Researcher: The target is a bacterial DUF1828 domain-containing protein, possibly one domain of it: MTLMRLSYTYDINSPSKERIFDMILSQNSISNQDGMLYLDTSAEVIYQNIMRFVGCQQKVLNMRLWRREIIKSLFFEKLEEFIASDLRQFIPKKSVIPLKDYPIIEVDYSFEFSRKPFYLFGVNNKDKAKNTAIALLEFQKAKLPFISIIVHENIQELPKKEQIYLTQNSDKQFPTLENFQEFGAATIERLAA

The starting design is a 63-residue minibinder: SSPREQFFARLLGPLIILLKNHYIIKAWPEGEDGKIDEEELQERATKKGVKEAEEIVEEMKKQ

Computed backbone of the complex, before any changes:
Amino acid sequence: MTLMRLSYTYDINSPSKERIFDMILSQNSISNQDGMLYLDTSAEVIYQNIMRFVGCQQKVLNMRLWRREIIKSLFFEKLEEFIASDLRQFIPKKSVIPLKDYPIIEVDYSFEFSRKPFYLFGVNNKDKAKNTAIALLEFQKAKLPFISIIVHENIQELPKKEQIYLTQNSDKQFPTLENFQEFGAATIERLAA
Amino acid sequence: SSPREQFFARLLGPLIILLKNHYIIKAWPEGEDGKIDEEELQERATKKGVKEAEEIVEEMKKQ
């Protein structure tokens, strides 16, 4: 009987990736040795073992997507909590639609306390960054008076192209939520004065 | 077609899927997914997966 090894190596460089891999691999009889996923098979059952390996890979890919959705949910949840608690004096309104003819274009938060409203967007991924830039362009084309604020989950995680789009179309950016939590209120007070 | 040819024909599709998934997992960033263009990743992984799967099957046929 000739044994063959299906062997593929991944860079597991964080505790969260390691936990995902270990949980899934232990359930599927696939071995993991420092990021090398492997199994041994004979030609007689190679098709079944390829499909078992694929099944394991698919669970890893699904957990990758789950991790992304959890991170997205936590960012916006924390942003909302901060706005509702520390920025209450600025009269925040959630999910504002400044252009009635384009109701799909929403502002995440509007601060209505000053002459020019502040339009705030939270940005945690490339698609949100693109949609935010489009919204700001449409508001500028409509000649709306506003001050725009971008709060990033982490600006360094955005591709360079999307960073440029937001820089060209926004008034203020906070590179992380923590930066906004530290400096946001003072910045808004200064601009409103 | 022979049983041997049918075996390799049946093997190619699953190998393409395995290798496509391999290249997607390999591109998983250092703890963060926000820098990856998912469409481009899928396209590159598919091209690499198909090419490598065909190479593996051709090499197996030589045995």
């Amino acid at each position: 009987m000739t044994l063959m090894r299906l062997s593929y190596t991944y860079d597991i460089n964080s505790p969260s990736k390691e936990r995902i891999f270990d949980m899934i691999l232990s359930q599927n009889s696939i071995s993991n040795q420092d990021g090398m996923l492997y199994l041994d098979t004979s030609a007689e059952v190679i098709y079944q073992n390829i499909m078992r390996f694929v099944g394991c890979q698919q669970k890893v890919l699904n957990m990758r997507l789950w991790r992304r959705e959890i991170i997205k949910s936590l960012f916006f949840e924390k942003l909302e909590e901060f706005i509702a608690s520390d920025l209450r004096q600025f009269i925040p309104k959630k999910s504002v639609i400044p252009l009635k003819d384009y109701p799909i274009i929403e502002v995440d938060y509007s601060f209505e306390f000053s002459r020019k409203p502040f339009y705030l967007f939270g940005v945690n991924n490339k698609d949100k960054a693109k949609n935010t830039a489009i919204a700001l362009l449409e508001f500028q084309k409509a000649k709306l008076p506003f001050i725009s604020i971008i709060v990033h989950e982490n600006i360094q995680e955005l591709p360079k192209k999307e960073q440029i789009y937001l820089t060209q179309n926004s008034d203020k950016q906070f590179p992380t939520l923590e930066n906004f939590q530290e400096f946001g209120a003072a910045t808004i007070e200064r601009l409103a004065a | 077609s022979s049983p041997r040819e049918q075996f390799f024909a049946r093997l190619l599709g699953p190998l393409i899927i395995l290798l496509k998934n391999h290249y997607i997992i390999k591109a998983w960033p250092e703890g963060e997914d926000g820098k990856i263009d998912e469409e481009e990743l899928q396209e590159r992984a598919t091209k690499k997966g198909v090419k490598e799967a065909e190479e593996i099957v051709e090499e197996m046929k030589k045995q």

How does it sit?

Modeller: Its first helix lies along the target. Binder Leu11 and Leu18 meet a hydrophobic patch that includes target Ile46, Ile50, Phe53 and Val54. Further along, binder Ile25 and Trp28 cover target Val60, while Glu38, on the second helix, pairs with target Arg64 and Arg68. All structures and mutation effects here are computed predictions, not measurements.

Researcher: The first step is Arg10→Gln + Leu15→Ala + Pro29→Leu. What do the original residues touch?

Modeller: Arg10 grazes target Tyr47, Leu15 rests on target Ile50, and Pro29 brushes target Lys17. The combination is predicted to be beneficial and becomes the baseline. Gln10 and Ala15 hold no lasting contact, but Leu29 nestles against target Tyr10, Ile12 and Phe21 and forms a backbone hydrogen bond with target Asn13. Leucine offers hydrophobic reach and the backbone NH that proline lacks, a plausible explanation, though its effect is not isolated.

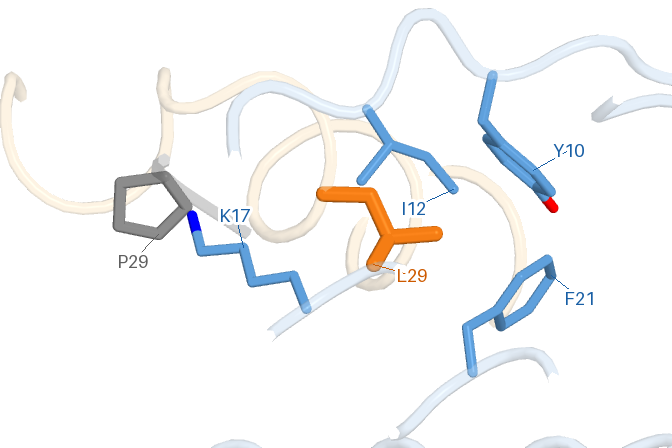
Pro29→Leu near target Tyr10, Ile12, Lys17 and Phe21, with the old side chain gray and overlaid on the new pose, the new one orange and target residues blue. The close-ups each come from a single predicted structure, whose polar contacts are dashed; the text counts only contacts that most of the models share.

Researcher: What about Pro14→Ala + Leu19→Ala?

Modeller: Pro14 sits against target Tyr47, and Leu19 against target Tyr8. This pair is predicted to be beneficial, so the baseline now carries both steps. Ala14 keeps Tyr47, while Ala19 lets go of Tyr8. Binder Asn21 gains a hydrogen bond to target Gln57, and the second helix reaches target Met4 and Ala43. Removing a proline may let the first helix settle better.

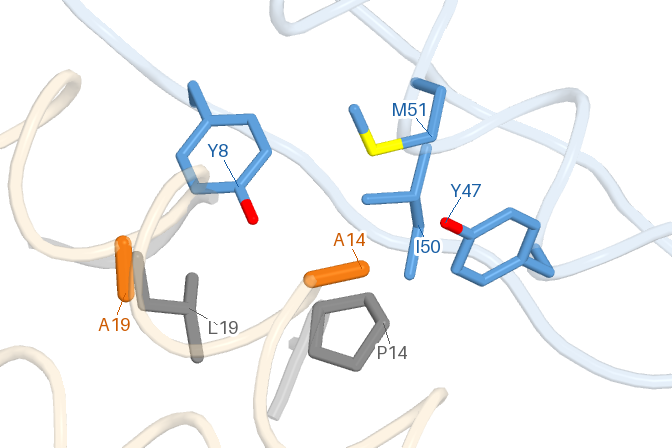
Pro14→Ala + Leu19→Ala, with target Tyr8, Tyr47, Ile50 and Met51.

Researcher: And Leu11→Arg + Leu18→Ile + Ile25→Val?

Modeller: Leu11 contacts target Ile46. Leu18 sits among target Tyr8, Ile50, Phe53 and Val54, and Ile25 spans target Tyr10, Gln57, Val60 and Leu61. The predicted effect is deleterious, leaving the baseline unchanged. Ile18 retains leucine's partners, but Val25 loses Gln57 and Arg11 only skims the surface. A charge probably suits the patch around Ile46 poorly.

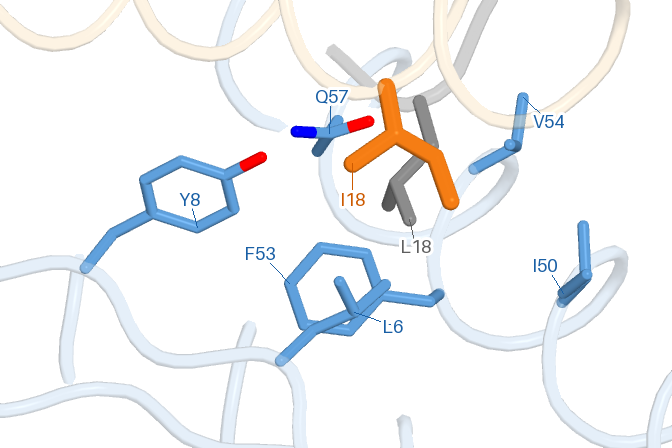
Leu18→Ile among target Leu6, Tyr8, Ile50, Phe53, Val54 and Gln57.

Researcher: How does Leu18→Val + Glu52→Leu fare?

Modeller: Leu18 occupies that hydrophobic patch, and Glu52 hydrogen-bonds to target Tyr8. Together the mutations are predicted to be deleterious and are dropped. Val18 falls short of target Ile50 and Val54, while Leu52 trades the hydrogen bond for contact with target Leu6. Either loss could matter.

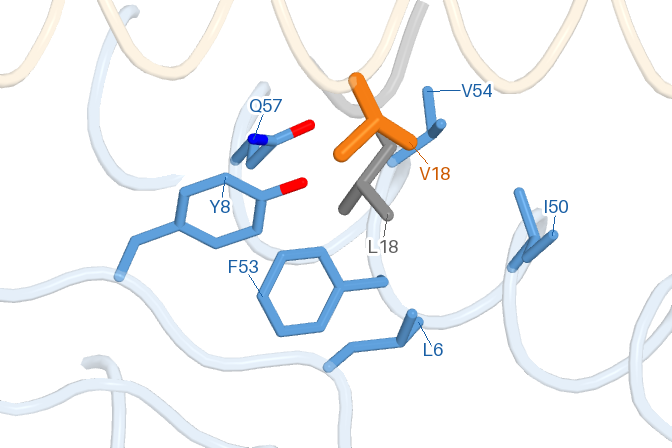
Leu18→Val, shown with target Tyr8, Ile50, Phe53 and Val54.

Researcher: Next is Leu29→Phe + Gly34→Asp.

Modeller: Leu29 lies against target Tyr10, Ile12 and Phe21, whereas Gly34 is in a loop and has no regular partner. The prediction is deleterious, and the baseline stays. Phe29 adds target Lys17 and Val60, yet binder Glu30 slips off target Tyr10. Asp34 finds no partner. The ring may crowd its neighbour, or the loop may need glycine's flexibility.

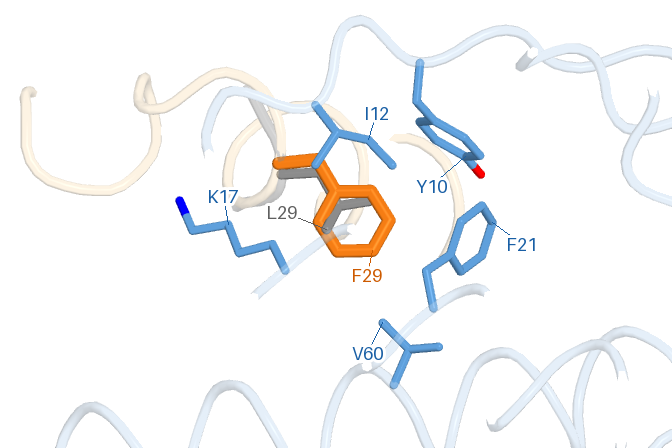
Leu29→Phe beside target Tyr10, Ile12, Lys17, Phe21 and Val60.

Researcher: What happens with Ile36→Met + Glu39→Ala + Glu52→Asp?

Modeller: Of these, only Glu52 engages the target, through Tyr8. This step is predicted to be neutral and is not carried forward. None of the new side chains makes a persistent contact. The shorter Asp52 loses the hydrogen bond, which suggests that bond is dispensable.

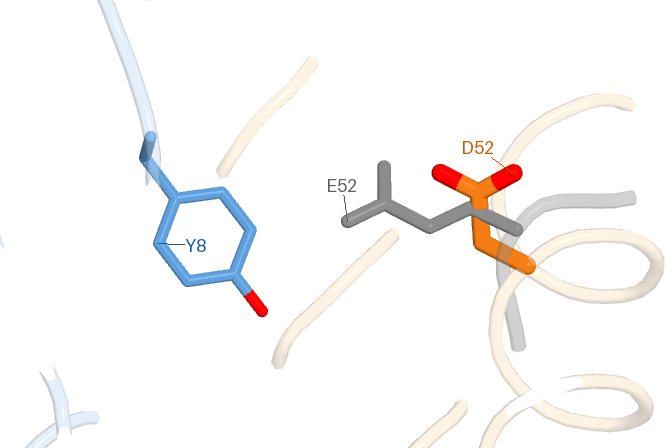
Glu52→Asp next to target Tyr8.

Researcher: Suppose the mutations are Leu18→Phe + Leu29→Phe + Gly34→Asp.

Modeller: The leucines occupy their separate hydrophobic sites, around target Phe53 and Phe21, and Gly34 is free. The trio is predicted to be deleterious, so it is set aside. Both rings add contacts, but binder Asn21 loses its hydrogen bond and Glu30 again leaves target Tyr10. Asp34 also lies near target Glu157, a like charge. Crowding or repulsion may outweigh the added contact.

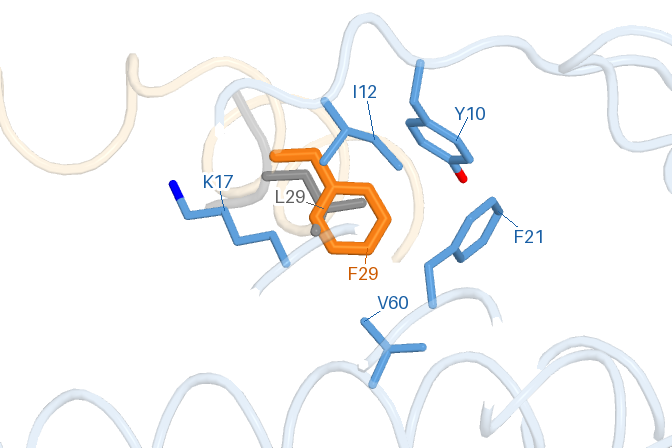
Leu29→Phe with target Tyr10, Ile12, Lys17, Phe21 and Val60.

Researcher: How about Gly31→Lys + Glu38→Ala?

Modeller: Gly31 lightly touches target Asn13 and Lys17, and Glu38 forms salt bridges with target Arg64 and Arg68. A strongly deleterious effect is predicted, and neither mutation is kept. Ala38 gives up both bridges, while Lys31 merely brushes Asn13. Removing an acid and adding a base probably works against this positively charged region.

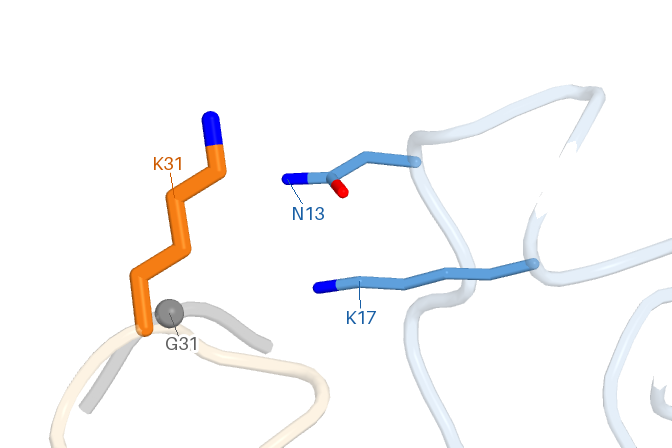
Gly31→Lys near target Asn13 and Lys17.

Researcher: And Ala15→Ile + Ile25→Tyr + Ile36→Ser?

Modeller: Ala15 just reaches target Ile50, Ile25 spans target Tyr10, Gln57, Val60 and Leu61, and Ile36 has no stable partner there. These are predicted to be highly deleterious and are discarded. Ile15 presses on Ile50, and Ser36 stays unengaged. Tyr25 picks up target Phe21 but loses Gln57 and Leu61, and binder Asn21's hydrogen bond disappears. Extra bulk may shift the helix.

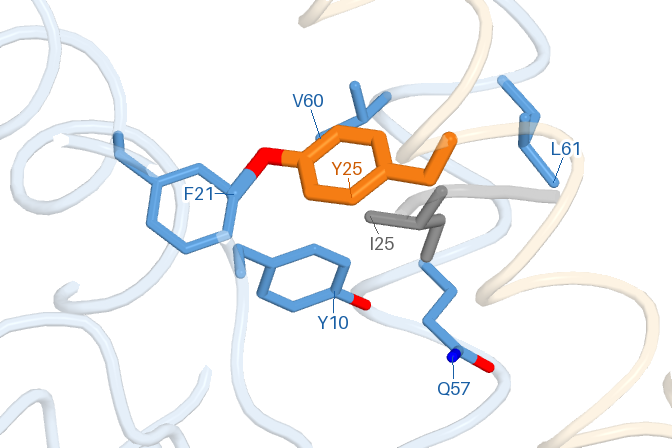
Ile25→Tyr among target Tyr10, Phe21, Gln57, Val60 and Leu61.

Researcher: What does Gln10→Leu + Leu11→Asn + Ala15→Ser do?

Modeller: In the baseline, Gln10 rests on target Tyr47, Leu11 on target Ile46, and Ala15 grazes target Ile50. The step is predicted to be strongly deleterious, so the baseline holds. Leu10 keeps Tyr47, but Asn11 and Ser15 make only glancing contact. Small polar groups are likely a poor match for the two isoleucines.

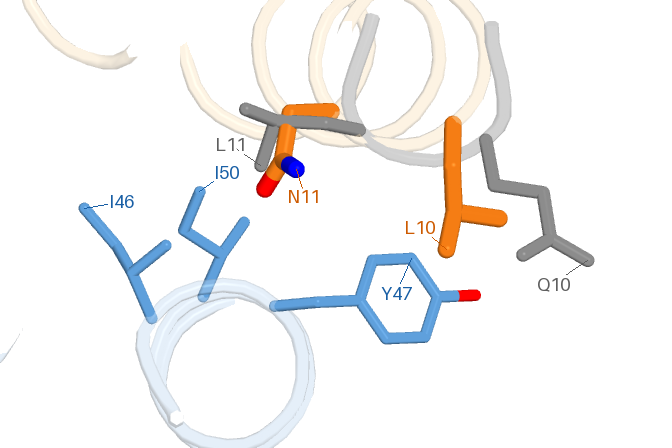
Gln10→Leu + Leu11→Asn beside target Ile46, Tyr47 and Ile50.

Researcher: Now consider Leu11→Gln + Ile24→Asn + Ile25→Val.

Modeller: Leu11 covers target Ile46, Ile24 meets target Leu61 and Arg64, and Ile25 shares Leu61. The predicted outcome is markedly deleterious, and nothing carries over. Val25 keeps its partners this time, but Gln11 makes only faint contact, Asn24 loses Arg64, and both salt bridges from binder Glu38 go. Lost hydrophobic cover is a likely cause, consistent with the other polar replacements at 11.

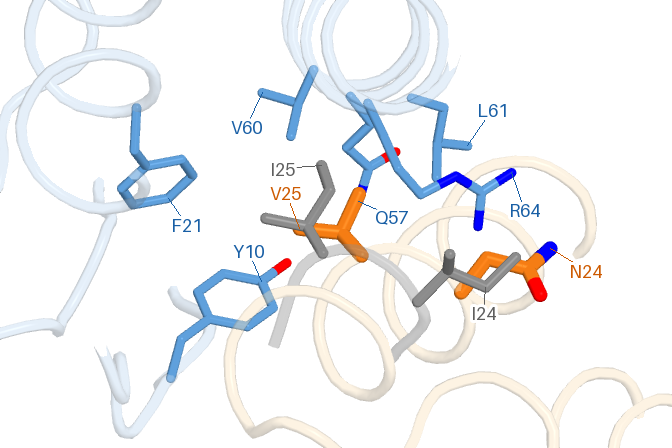
Ile24→Asn + Ile25→Val with target Tyr10, Gln57, Val60, Leu61 and Arg64.

Researcher: What about Gly34→Ile + Lys35→Trp?

Modeller: Neither loop residue has a consistent target partner. The pair is predicted to be strongly deleterious and is rejected. The replacements find no partner either, so their own contacts do not explain it. Elsewhere, binder Leu11 leaves target Ile46, and binder Ile24 and Glu38 lose target Arg64. An altered loop might reposition the helices.

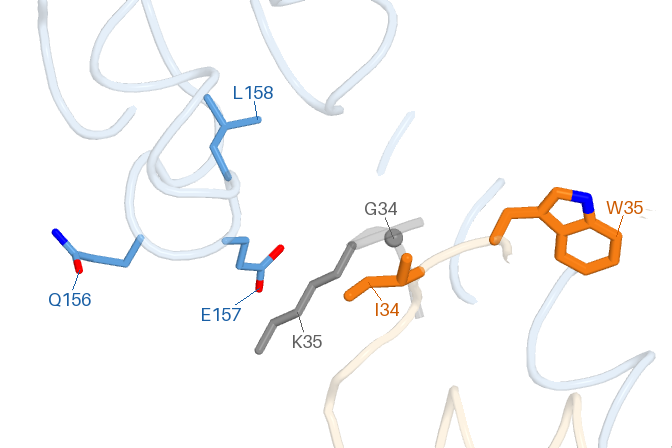
Gly34→Ile + Lys35→Trp, with target Gln156, Glu157 and Leu158.

Researcher: And Leu18→Thr + Lys35→Leu?

Modeller: Leu18 reaches target Tyr8, Ile50, Phe53 and Val54, while Lys35 is unengaged. Here the prediction is severely deleterious, and the baseline remains. Thr18 gains target Leu6 but loses Ile50 and Val54, and Leu35 adds no contact. The second helix also sheds contacts with target Met4, Leu6 and Ala43. Threonine is probably too short and polar for this site, though the loop mutation may contribute.

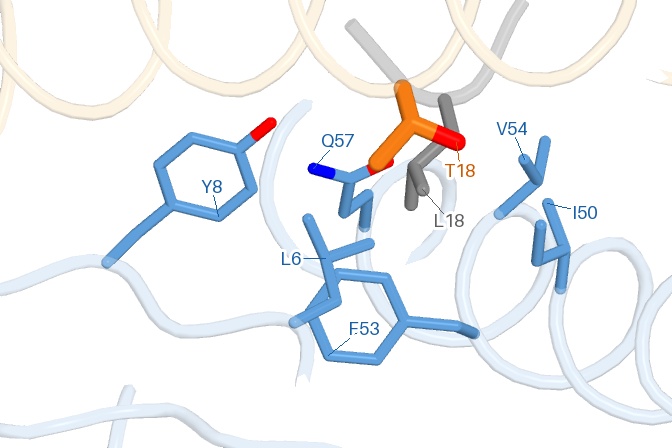
Leu18→Thr among target Leu6, Tyr8, Ile50, Phe53 and Val54.

Researcher: How does Asn21→Lys + Glu30→Asp compare?

Modeller: Asn21 hydrogen-bonds to target Gln57 and touches target Leu61. Glu30 lies against target Tyr10 and bonds to the backbone of target Asp11. This combination is predicted to be highly deleterious and is not adopted. Lys21 bonds to target Gln58 instead, Asp30 disengages, and binder Leu29 loses its backbone bond to target Asn13. Aspartate seems too short to hold this target loop.

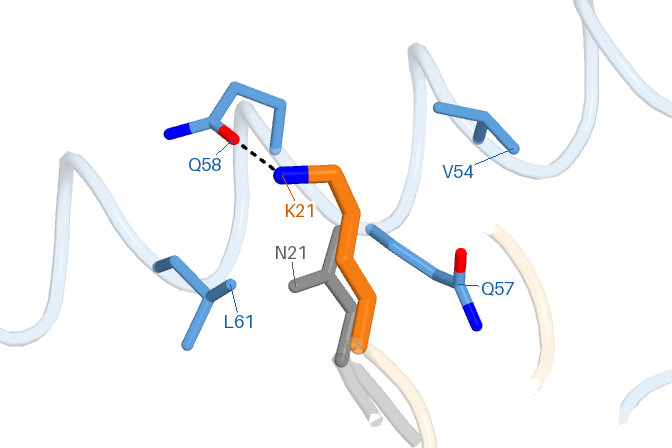
Asn21→Lys near target Val54, Gln57, Gln58 and Leu61.

Researcher: What about Leu29→Ile + Gln63→Leu?

Modeller: Leu29 meets target Tyr10, Ile12, Phe21 and the Asn13 backbone, and Gln63 touches target Leu3. The mutations are predicted to be deleterious, so the baseline stands. Leu63 shifts to target Met4. Ile29 gains target Lys17 but loses Tyr10 and the backbone bond. Together with the phenylalanine variants, this suggests that shape matters at 29, beyond hydrophobicity.

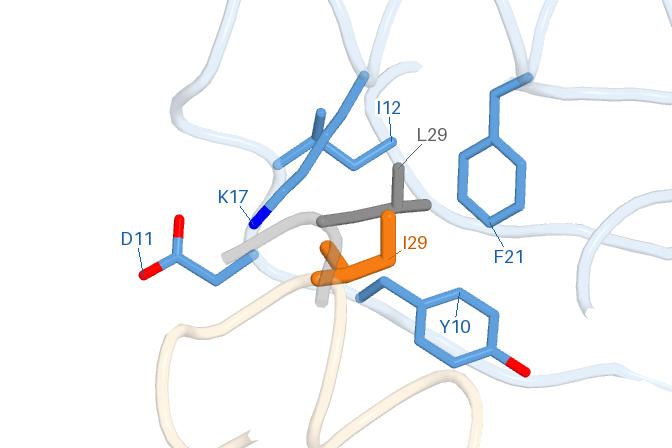
Leu29→Ile beside target Tyr10, Asp11, Ile12, Lys17 and Phe21.

Researcher: Which design comes out best overall?

Modeller: The one carrying Arg10→Gln + Pro14→Ala + Leu15→Ala + Leu19→Ala + Pro29→Leu. It is predicted to be far better than the start, with a confidently modelled interface.

Its sequence is: SSPREQFFAQLLGAAIILAKNHYIIKAWLEGEDGKIDEEELQERATKKGVKEAEEIVEEMKKQ

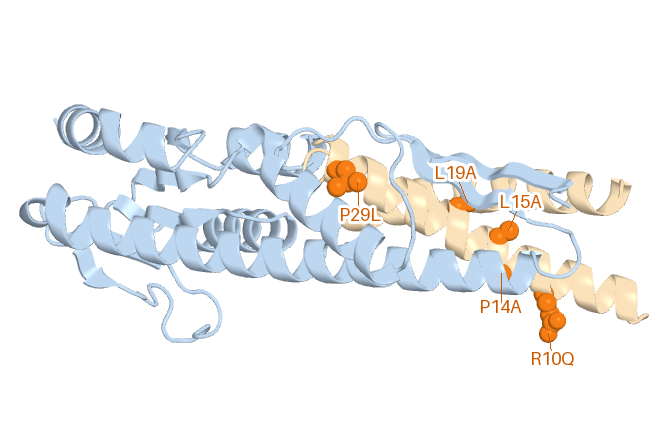
The whole final complex, with the target pale blue, the binder pale orange and side chains that differ from the start as orange spheres.

Researcher: So what does this target want from a binder?

Modeller: Mutations came in groups, so individual preferences are inferences. The predictions favor a first helix without proline at 14 or 29, presenting aliphatic side chains: Leu11 for target Ile46, Leu18 for the patch around target Phe53, Ile24 and Ile25 for target Leu61, and Leu29 for target Tyr10, Ile12 and Phe21. Alanine suffices at 14, 15 and 19. Binder His22 and Trp28 also carry contacts, but their alternatives are untested.

Among polar contacts, the predictions favor Asn21 for target Gln57, the reach of Glu30 for the target Asp11 backbone, and acidic Glu38 for target Arg64 and Arg68. They disfavor polar residues at 11, shorter or beta-branched ones at 18, aromatic rings at 18, 25 and 29, and replacing Gly34 or putting hydrophobic bulk at 35 in the binder's loop.